Engineer: The target is a YtzH-like protein from Bacillales, possibly just one domain of it.

Target sequence: MPLNEQHQLTILQDILKNHQVDCCGTVSECQQLERLIQSLIGNQQVDEQMKNTLMDVYNYSLNAQNSKNMDDHINQHQDRLSMWIDDLNNYNMT

Our starting antibody Fv, VH and VL: VH: EVQLEESGPELVKPGASVKISCKASGYTFKDYDPNWLRQKPGQGLEWIGWVDTRYSFYNEKFKDKATLTADTSSSIVYMHLSSLTSDDNAVYFCTRDNSPGSFEYWGEGTLLTVSS VL: DILMTQTPLSLPVSLGDQASISCRSSQSFEEFFFLNRLEWYLQKPGQSPTLLIYKVSNRESGVPDRFSGSGSGTDFTLKISRVEAEDLGVYYCFQDMQIPMTFGAGTKLEVK

A model of the two together, with the target as the first chain:
């Protein structure tokens, strides 16, 4: 994977890790997740299985932004956050 | 009212570094991500990067030139530019991200002149 | 990187004329899942840019209705139905679909 896309995935992964550790996200963090996801989905060098994972993270981010209680939303997704972080890490290492 | 106050013009020598600031007011600073852009004389606009207290992302073109930091306690964003040359002559704008459009509010710009 | 190509680069007009500015992207916005984040900015001489149009066709608050945006895929257009003196300056198109975010080279709208 090209270095620029690896950096985008790393930042995306770091944002998700902070949601998991702190259980406190911000609207601006969710908006940056969406920007990173959009950028990666349009990249032809990113495979379709990873694009499906990215779409799942997008829906998480959209629901977080629209949530009355963002911390509760994040807490409810702890298992999914762990799964997405693992998927992103494994993809970025290959 | 939303305001982005940039530091004043800078005249520097080649090889020097400079730190440009942007003070934000009129909104909750932590809810938005500052961005920096560059405009060389007579040319168009280039995106440099965005920053908050946890994360920063740079246009690859600028990753070895610019360092972005944010101080939430003072609501000030900084851009440090290193190893300056005449290629860095430009106006530098700070902006607020995450509005209905991408860059709804802009600073007045900081003119950087590297003497050659 | 997505290259945004504007035409024309210079657009001389008489006040009251209709003006039309084209912006073409090097990659179709249809290849992305989300909303088309194509924007138009105006930079008047000696000033910072100001946002005119976001998401292809939405006017920013305070922007007169003589400005309209349209397009899809790779081709986008900004139209000014009746040019006024305060409309003179450089117009930039901008994409926020892929990092790095990029601007067109600009179109200078000026009096003939």
């Amino acid at each position: 994977m090209p270095l620029n896309e690896q950096h985008q995935l790393t930042i995306l992964q770091d944002i998700l890790k902070n949601h998991q550790v702190d259980c406190c996200g911000t609207v601006s963090e969710c908006q940056q997740l969406e920007r990173l996801i959009q950028s990666l989905i349009g990249n032809q060098q990113v495979d379709e299985q990873m694009k499906n994972t990215l779409m799942d993270v997008y829906n998480y981010s959209l629901n977080a932004q629209n949530s009355k209680n963002m911390d509760d939303h994040i807490n409810q997704h702890q298992d999914r956050l762990s799964m997405w972080i693992d998927d992103l890490n494994n993809y970025n290492m290959t | 009212e939303v305001q982005l106050e940039e530091s004043g013009p800078e005249l520097v020598k080649p090889g020097a570094s400079v730190k440009i600031s942007c003070k934000a007011s009129g909104y909750t600073f932590k809810d938005y991500d500052p961005n920096w852009l560059r405009q060389k004389p007579g040319q168009g606009l280039e995106w440099i990067g965005w920053v908050d207290t946890r994360y920063s992302f740079y246009n690859e073109k600028f990753k070895d030139k610019a360092t972005l930091t944010a101080d939430t306690s003072s609501s000030i964003v900084y851009m440090h530019l290193s190893s300056l040359t005449s290629d860095d002559n430009a106006v530098y704008f700070c902006t607020r991200d995450n509005s209905p459009g991408s860059f709804e509010y802009w600073g007045e710009g900081t003119l950087l002149t590297v003497s050659s | 990187d997505i290259l945004m190509t504007q035409t024309p680069l210079s657009l001389p007009v008489s006040l009251g004329d209709q003006a039309s500015i084209s912006c073409r992207s090097s990659q179709s916005f249809e290849e992305f899942f989300f909303l088309n984040r194509l924007e138009w900015y105006l930079q008047k001489p000696g000033q910072s840019p100001t946002l005119l149009i976001y998401k292809v066709s939405n006017r920013e608050s305070g922007v007169p209705d003589r400005f309209s945006g349209s397009g899809s895929g790779t081709d986008f257009t900004l139209k000014i139905s009746r040019v006024e003196a305060e409309d003179l300056g450089v117009y930039y198109c901008f994409q926020d679909m892929q990092i790095p975010m990029t601007f067109g080279a600009g179109t200078k709208l000026e009096v003939k």

Where is the site?

Analyst: On a mostly helical surface, with the heavy chain near target I11 to Q32 and the light chain near R35 to Y58. Numbering runs sequentially along each chain. All structures and binding outcomes here are computed, not measured.

Engineer: What about heavy-chain Y to V at position 32 and N to S at 98, with light-chain F to M at 32 and F to W at 34?

Analyst: This variant ranks far lower than the start, our reference, and has no reliable pose. Light-chain F32 originally lies against target Q38 and G42, and F34 against I37, Q38, I41 and Y58. The heavy-chain pair contributes little contact, so disturbed aromatic packing may be responsible.

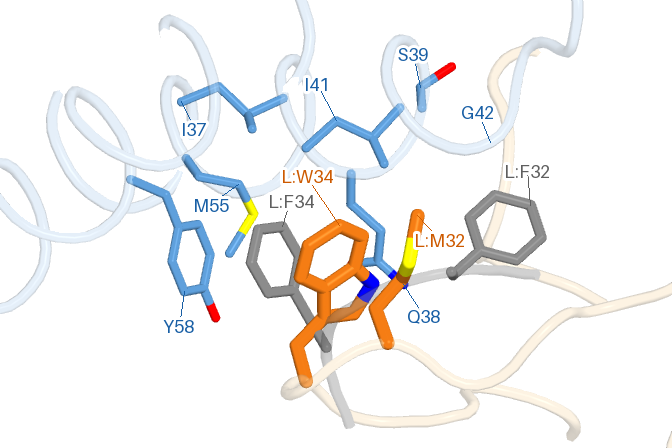
Light-chain F to M at position 32 and F to W at 34 near target Q38, I41 and Y58, with old side chains gray, new ones orange and target residues blue. These views use one predicted model apiece and draw its polar contacts as dashes; only those that persist from model to model count as bonds in the text.

Engineer: Heavy-chain R to K at position 54, with light-chain D to L at 96?

Analyst: Predicted affinity is much lower, and placement is uncertain. In the reference, R54 forms salt bridges with target D22 and E29, and D96 with target R35. Lysine keeps its charge, whereas leucine cannot pair with arginine.

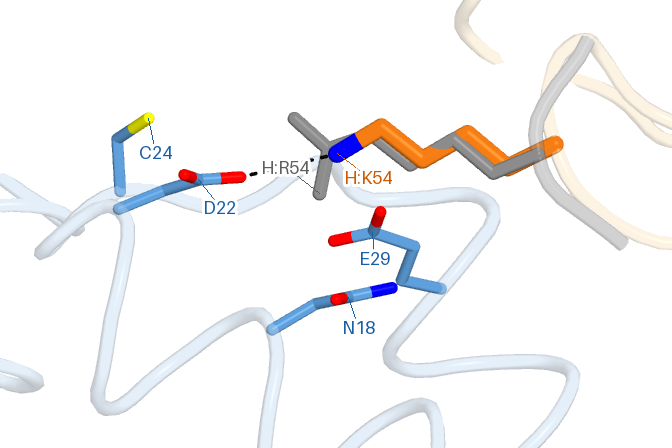
Heavy-chain R to K at position 54, near target N18, D22 and E29.

Engineer: Heavy-chain R to K at position 54 again, with heavy-chain F to L at 57?

Analyst: The ranking is about unchanged, so the reference stays. K54 still pairs with target E29, and L57 keeps target H7 and I11 while losing Q8. Lysine looks tolerable, which points to light-chain position 96 in the previous variant.

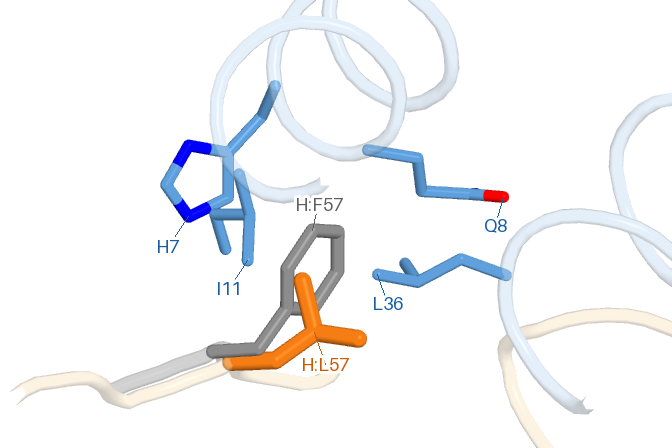
Heavy-chain F to L at position 57, near target H7, Q8 and I11.

Engineer: Heavy-chain D to A at position 31, F to L at 57 and D to E at 97, plus light-chain Q to R at 98?

Analyst: Computed binding goes up, and this becomes the reference. Light-chain R98 trades contact with target S39 for a salt bridge to E5. Heavy-chain E97 keeps the bridge to target R35 but loses the hydrogen bond to Q32. A31 still grazes target S28, and L57 rests on I11. Better charge pairing may help, though no mutation is isolated.

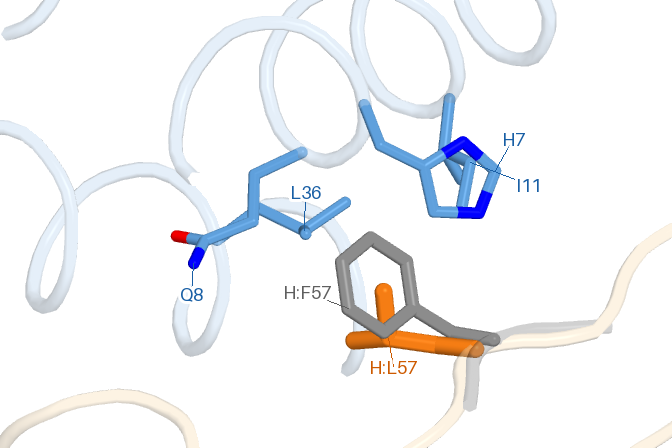
Heavy-chain F to L at position 57, beside target I11 and L36.

Engineer: Light-chain F to S at position 33 and I to Y at 99?

Analyst: The modelled interface deteriorates sharply. Small, polar S33 loses phenylalanine's contact with target I41. Y99 keeps the backbone hydrogen bond to target S39, but its packing shifts from S39 to L36, and neighbouring contacts with G42 and Q38 disappear. Lost hydrophobic cover and added bulk could both matter.

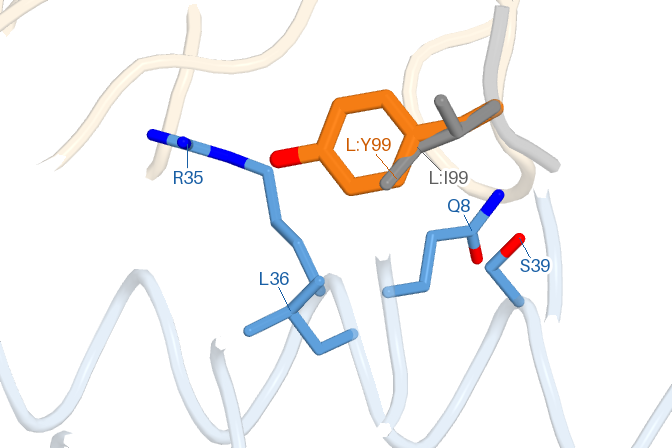
Light-chain I to Y at position 99, among target Q8, R35, L36 and S39.

Engineer: Heavy-chain D to S at position 33, with light-chain F to Q at 32?

Analyst: It ranks higher and is carried forward as the reference. Both positions give up contacts: heavy-chain 33 with target Q32, light-chain 32 with target Q38 and G42. However, heavy-chain A31 and W50 now hydrogen-bond to target S28, and heavy-chain Y32 meets V27. Perhaps the smaller serine lets that region settle closer.

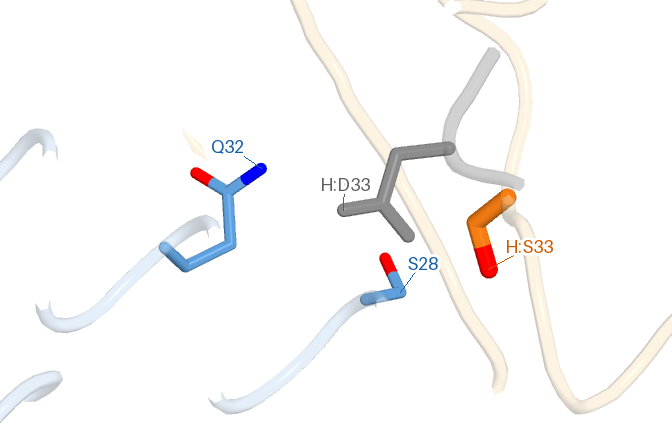
Heavy-chain D to S at position 33, near target S28 and Q32.

Engineer: Heavy-chain Y to T at position 32, S to G at 56, N to A at 98 and G to L at 101?

Analyst: Computed binding goes down steeply. T32 loses target V27, G56 loses faint contacts with H7 and I11, and A98 loses a backbone hydrogen bond to Q31. L101 gains packing against target Q31, E34 and R35, but the bonds to S28 vanish, suggesting that added bulk displaces useful contacts.

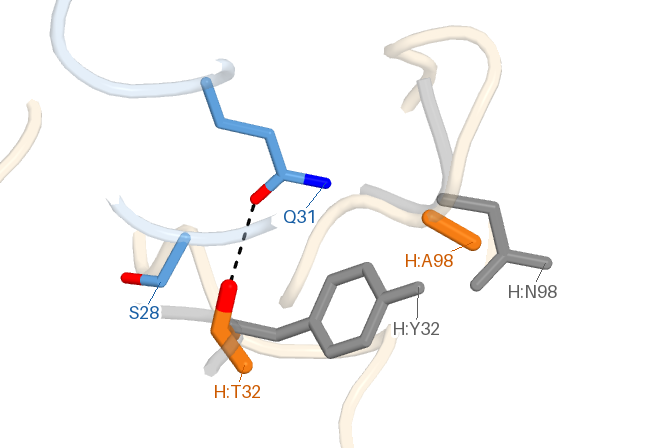
Heavy-chain Y to T at position 32 and N to A at 98 near target S28 and Q31, with the old binder overlaid on the new pose.

Engineer: Heavy-chain S to N at position 33 and L to I at 57, with light-chain F to V at 33 and R to I at 98?

Analyst: This ranks far lower. N33 gains hydrogen bonds to target S28 and Q32, while the other replacements keep their predecessors' target partners: I11 and L36, M55, and G42. Heavy-chain Y32 loses target V27 and W50 its bond to S28, but the contacts hardly explain so large a drop.

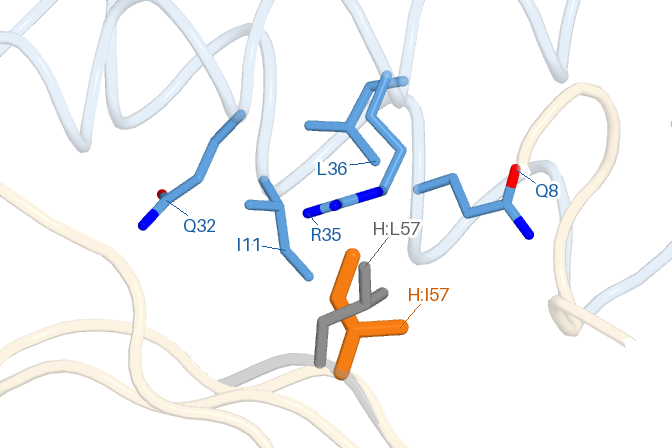
Heavy-chain L to I at position 57, beside target I11 and L36.

Engineer: Heavy-chain P to L at position 100 and G to K at 101, with light-chain F to W at 34 and M to L at 97?

Analyst: Predicted affinity is lower. L100 loses proline's contacts with target Q31 and E34, and K101 finds no partner. L97 keeps target Q38. W34 reaches target L62 and makes a backbone hydrogen bond to Y58, but gives up packing against Q38, I41, M55 and Y58. Tryptophan may be too large there.

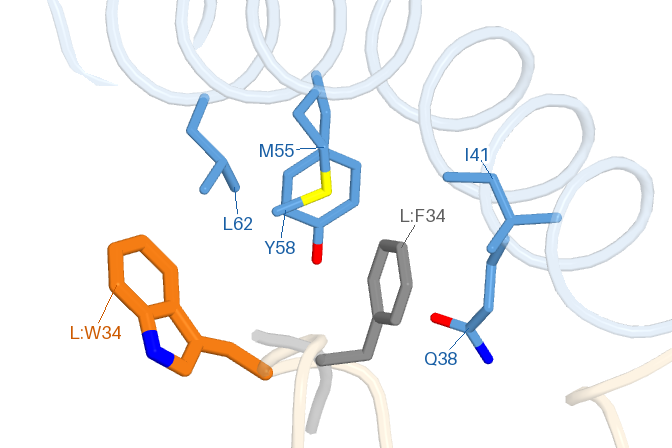
Light-chain F to W at position 34, near target I41, M55, Y58 and L62.

Engineer: Light-chain F to G at position 34, E to D at 60, M to F at 97 and I to L at 99?

Analyst: The modelled interface deteriorates. Glycine abandons that same patch, though light-chain F33 picks up target Q38 and Y58. F97 keeps target Q38, L99 loses L36, and position 60 stays out of contact. The missing ring is a plausible cause.

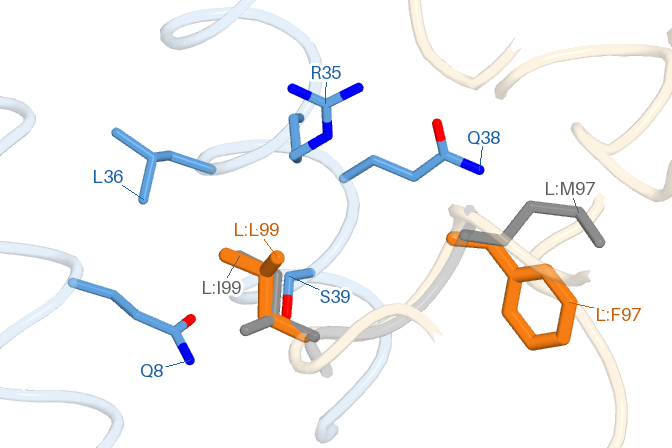
Light-chain M to F at position 97 and I to L at 99, near target L36, Q38 and S39.

Engineer: Heavy-chain L to K at position 57, with light-chain D to T at 96, M to V at 97 and I to L at 99?

Analyst: Computed binding goes far down, with no dependable pose. Lysine brings charge where leucine meets hydrophobic target I11 and L36, and threonine cannot replace the salt bridge to R35. Either could outweigh the milder swaps beside target Q38 and S39.

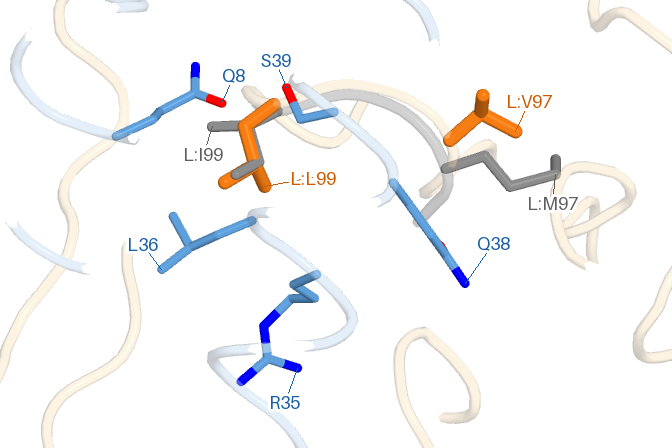
Light-chain M to V at position 97 and I to L at 99, near target R35, Q38 and S39.

Engineer: Heavy-chain S to E at position 99, with light-chain Q back to F at 32?

Analyst: It ranks lower. E99, like serine, only brushes target Q31. F32 regains target Q38 and G42, while light-chain R37 loses its hydrogen bond to Q38 and R98 shifts from target G42 to E5. The ring may compete with its neighbours.

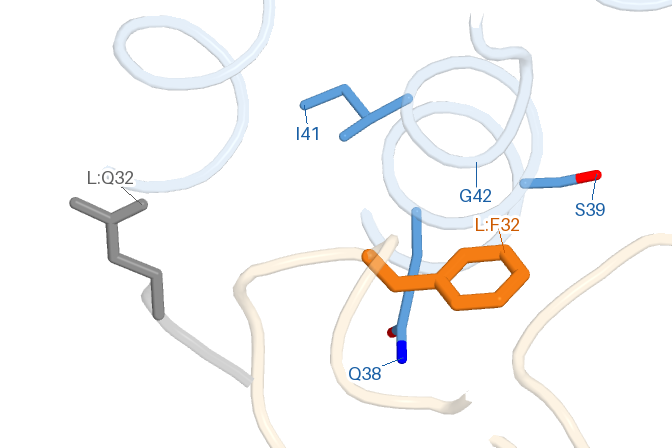
Light-chain Q to F at position 32 near target Q38 and G42, with the old binder overlaid on the new pose.

Engineer: Heavy-chain Y to R at position 32, with light-chain D to P at 96?

Analyst: Predicted affinity is lower. R32 keeps contact with target V27. P96 exchanges the salt bridge to target R35 for a backbone hydrogen bond, which probably compensates only partly for the missing charge.

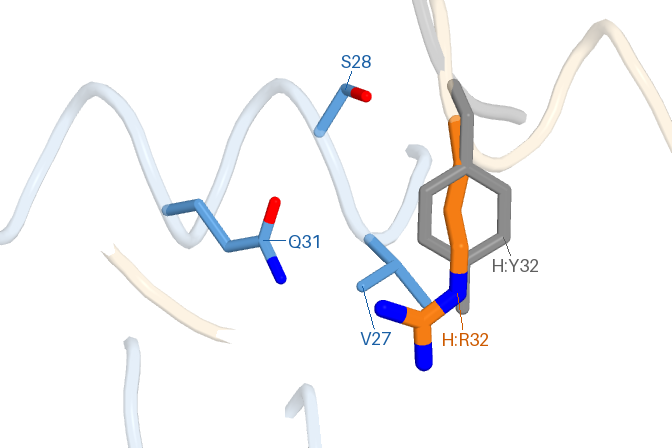
Heavy-chain Y to R at position 32, near target V27, S28 and Q31.

Engineer: Heavy-chain Y to A at position 32, R to N at 54 and N to R at 98, with light-chain F to Y at 33?

Analyst: The ranking is far lower, and the pose unresolved. In the reference these positions meet target V27, D22, Q31 and M55, respectively. Alanine removes a ring and asparagine cannot form the salt bridge to D22, but the blame cannot be divided.

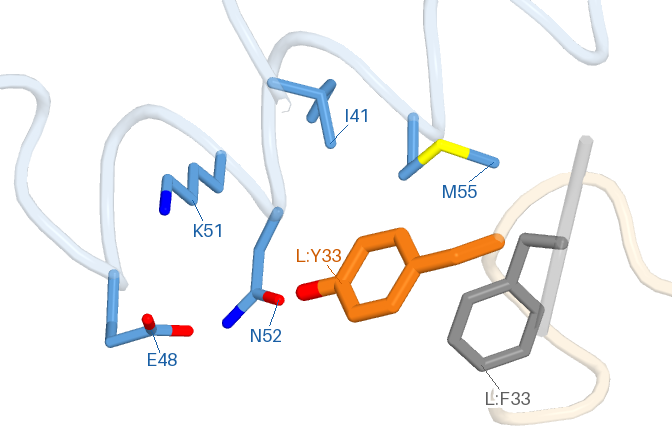
Light-chain F to Y at position 33, near target I41 and M55.

Engineer: Heavy-chain S to E at position 99 again, with light-chain E to S at 31?

Analyst: Computed binding holds about level, and the reference stays. Position 99 still skims target Q31, and light-chain 31 has no lasting contact either way. Glutamate seems tolerated, implicating the restored light-chain F32 in the earlier drop.

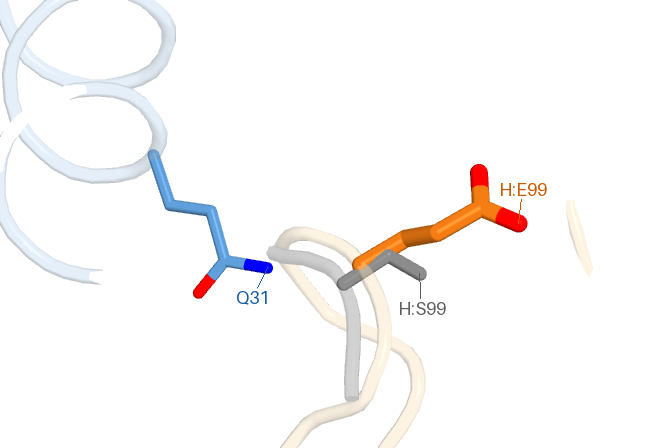
Heavy-chain S to E at position 99, beside target Q31.

Engineer: Heavy-chain Y to Q at position 55 and L to P at 57, with light-chain E to G at 30 and D to S at 96?

Analyst: Predicted affinity is much lower, with no trustworthy pose. In the reference, Y55 covers target D14, I15 and E29 and hydrogen-bonds to N18, while E30 has no stable partner. Losing that ring, constraining the backbone near target I11 and removing the charge facing R35 could all contribute.

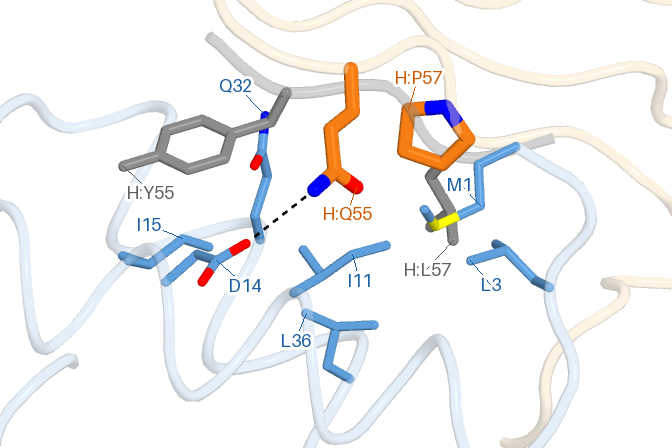
Heavy-chain Y to Q at position 55 and L to P at 57, near target I11, D14 and I15.

Engineer: Which design ranks highest overall?

Analyst: The reference carrying heavy-chain A31, S33, L57 and E97 with light-chain Q32 and R98. It ranks far higher than the start, with a confidently modelled interface.

Its sequence: VH: EVQLEESGPELVKPGASVKISCKASGYTFKAYSPNWLRQKPGQGLEWIGWVDTRYSLYNEKFKDKATLTADTSSSIVYMHLSSLTSDDNAVYFCTRENSPGSFEYWGEGTLLTVSS VL: DILMTQTPLSLPVSLGDQASISCRSSQSFEEQFFLNRLEWYLQKPGQSPTLLIYKVSNRESGVPDRFSGSGSGTDFTLKISRVEAEDLGVYYCFQDMRIPMTFGAGTKLEVK

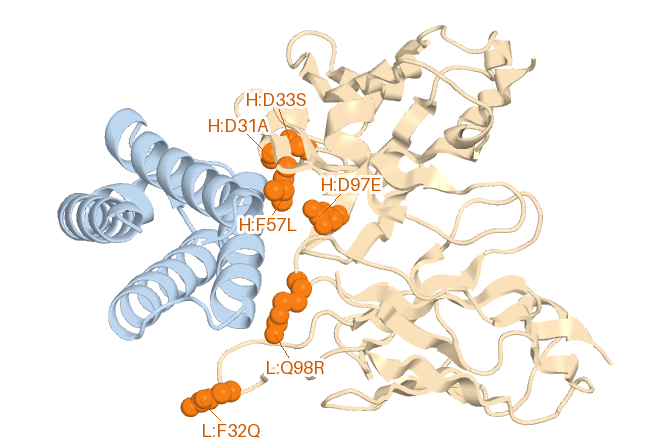
The final complex, with the target pale blue, the binder pale orange and side chains differing from the start as orange spheres.

Engineer: What does this target want from a binder?

Analyst: The predictions favor acids at light-chain 96 and heavy-chain 97 around target R35, and a positive heavy-chain 54 facing D22 and E29. Hydrophobic packing comes from light-chain F33 and F34 around target M55 and Y58, light-chain I99 by L36, and heavy-chain Y32, Y55 and L57 against V27, I15 and I11. Small, polar heavy-chain S33 and polar light-chain Q32 appear to suit their neighbours.

Since mutations come in groups, these preferences are inferences. They argue against neutralizing light-chain 96, replacing light-chain F34, putting charge or proline at heavy-chain 57, or enlarging heavy-chain G101.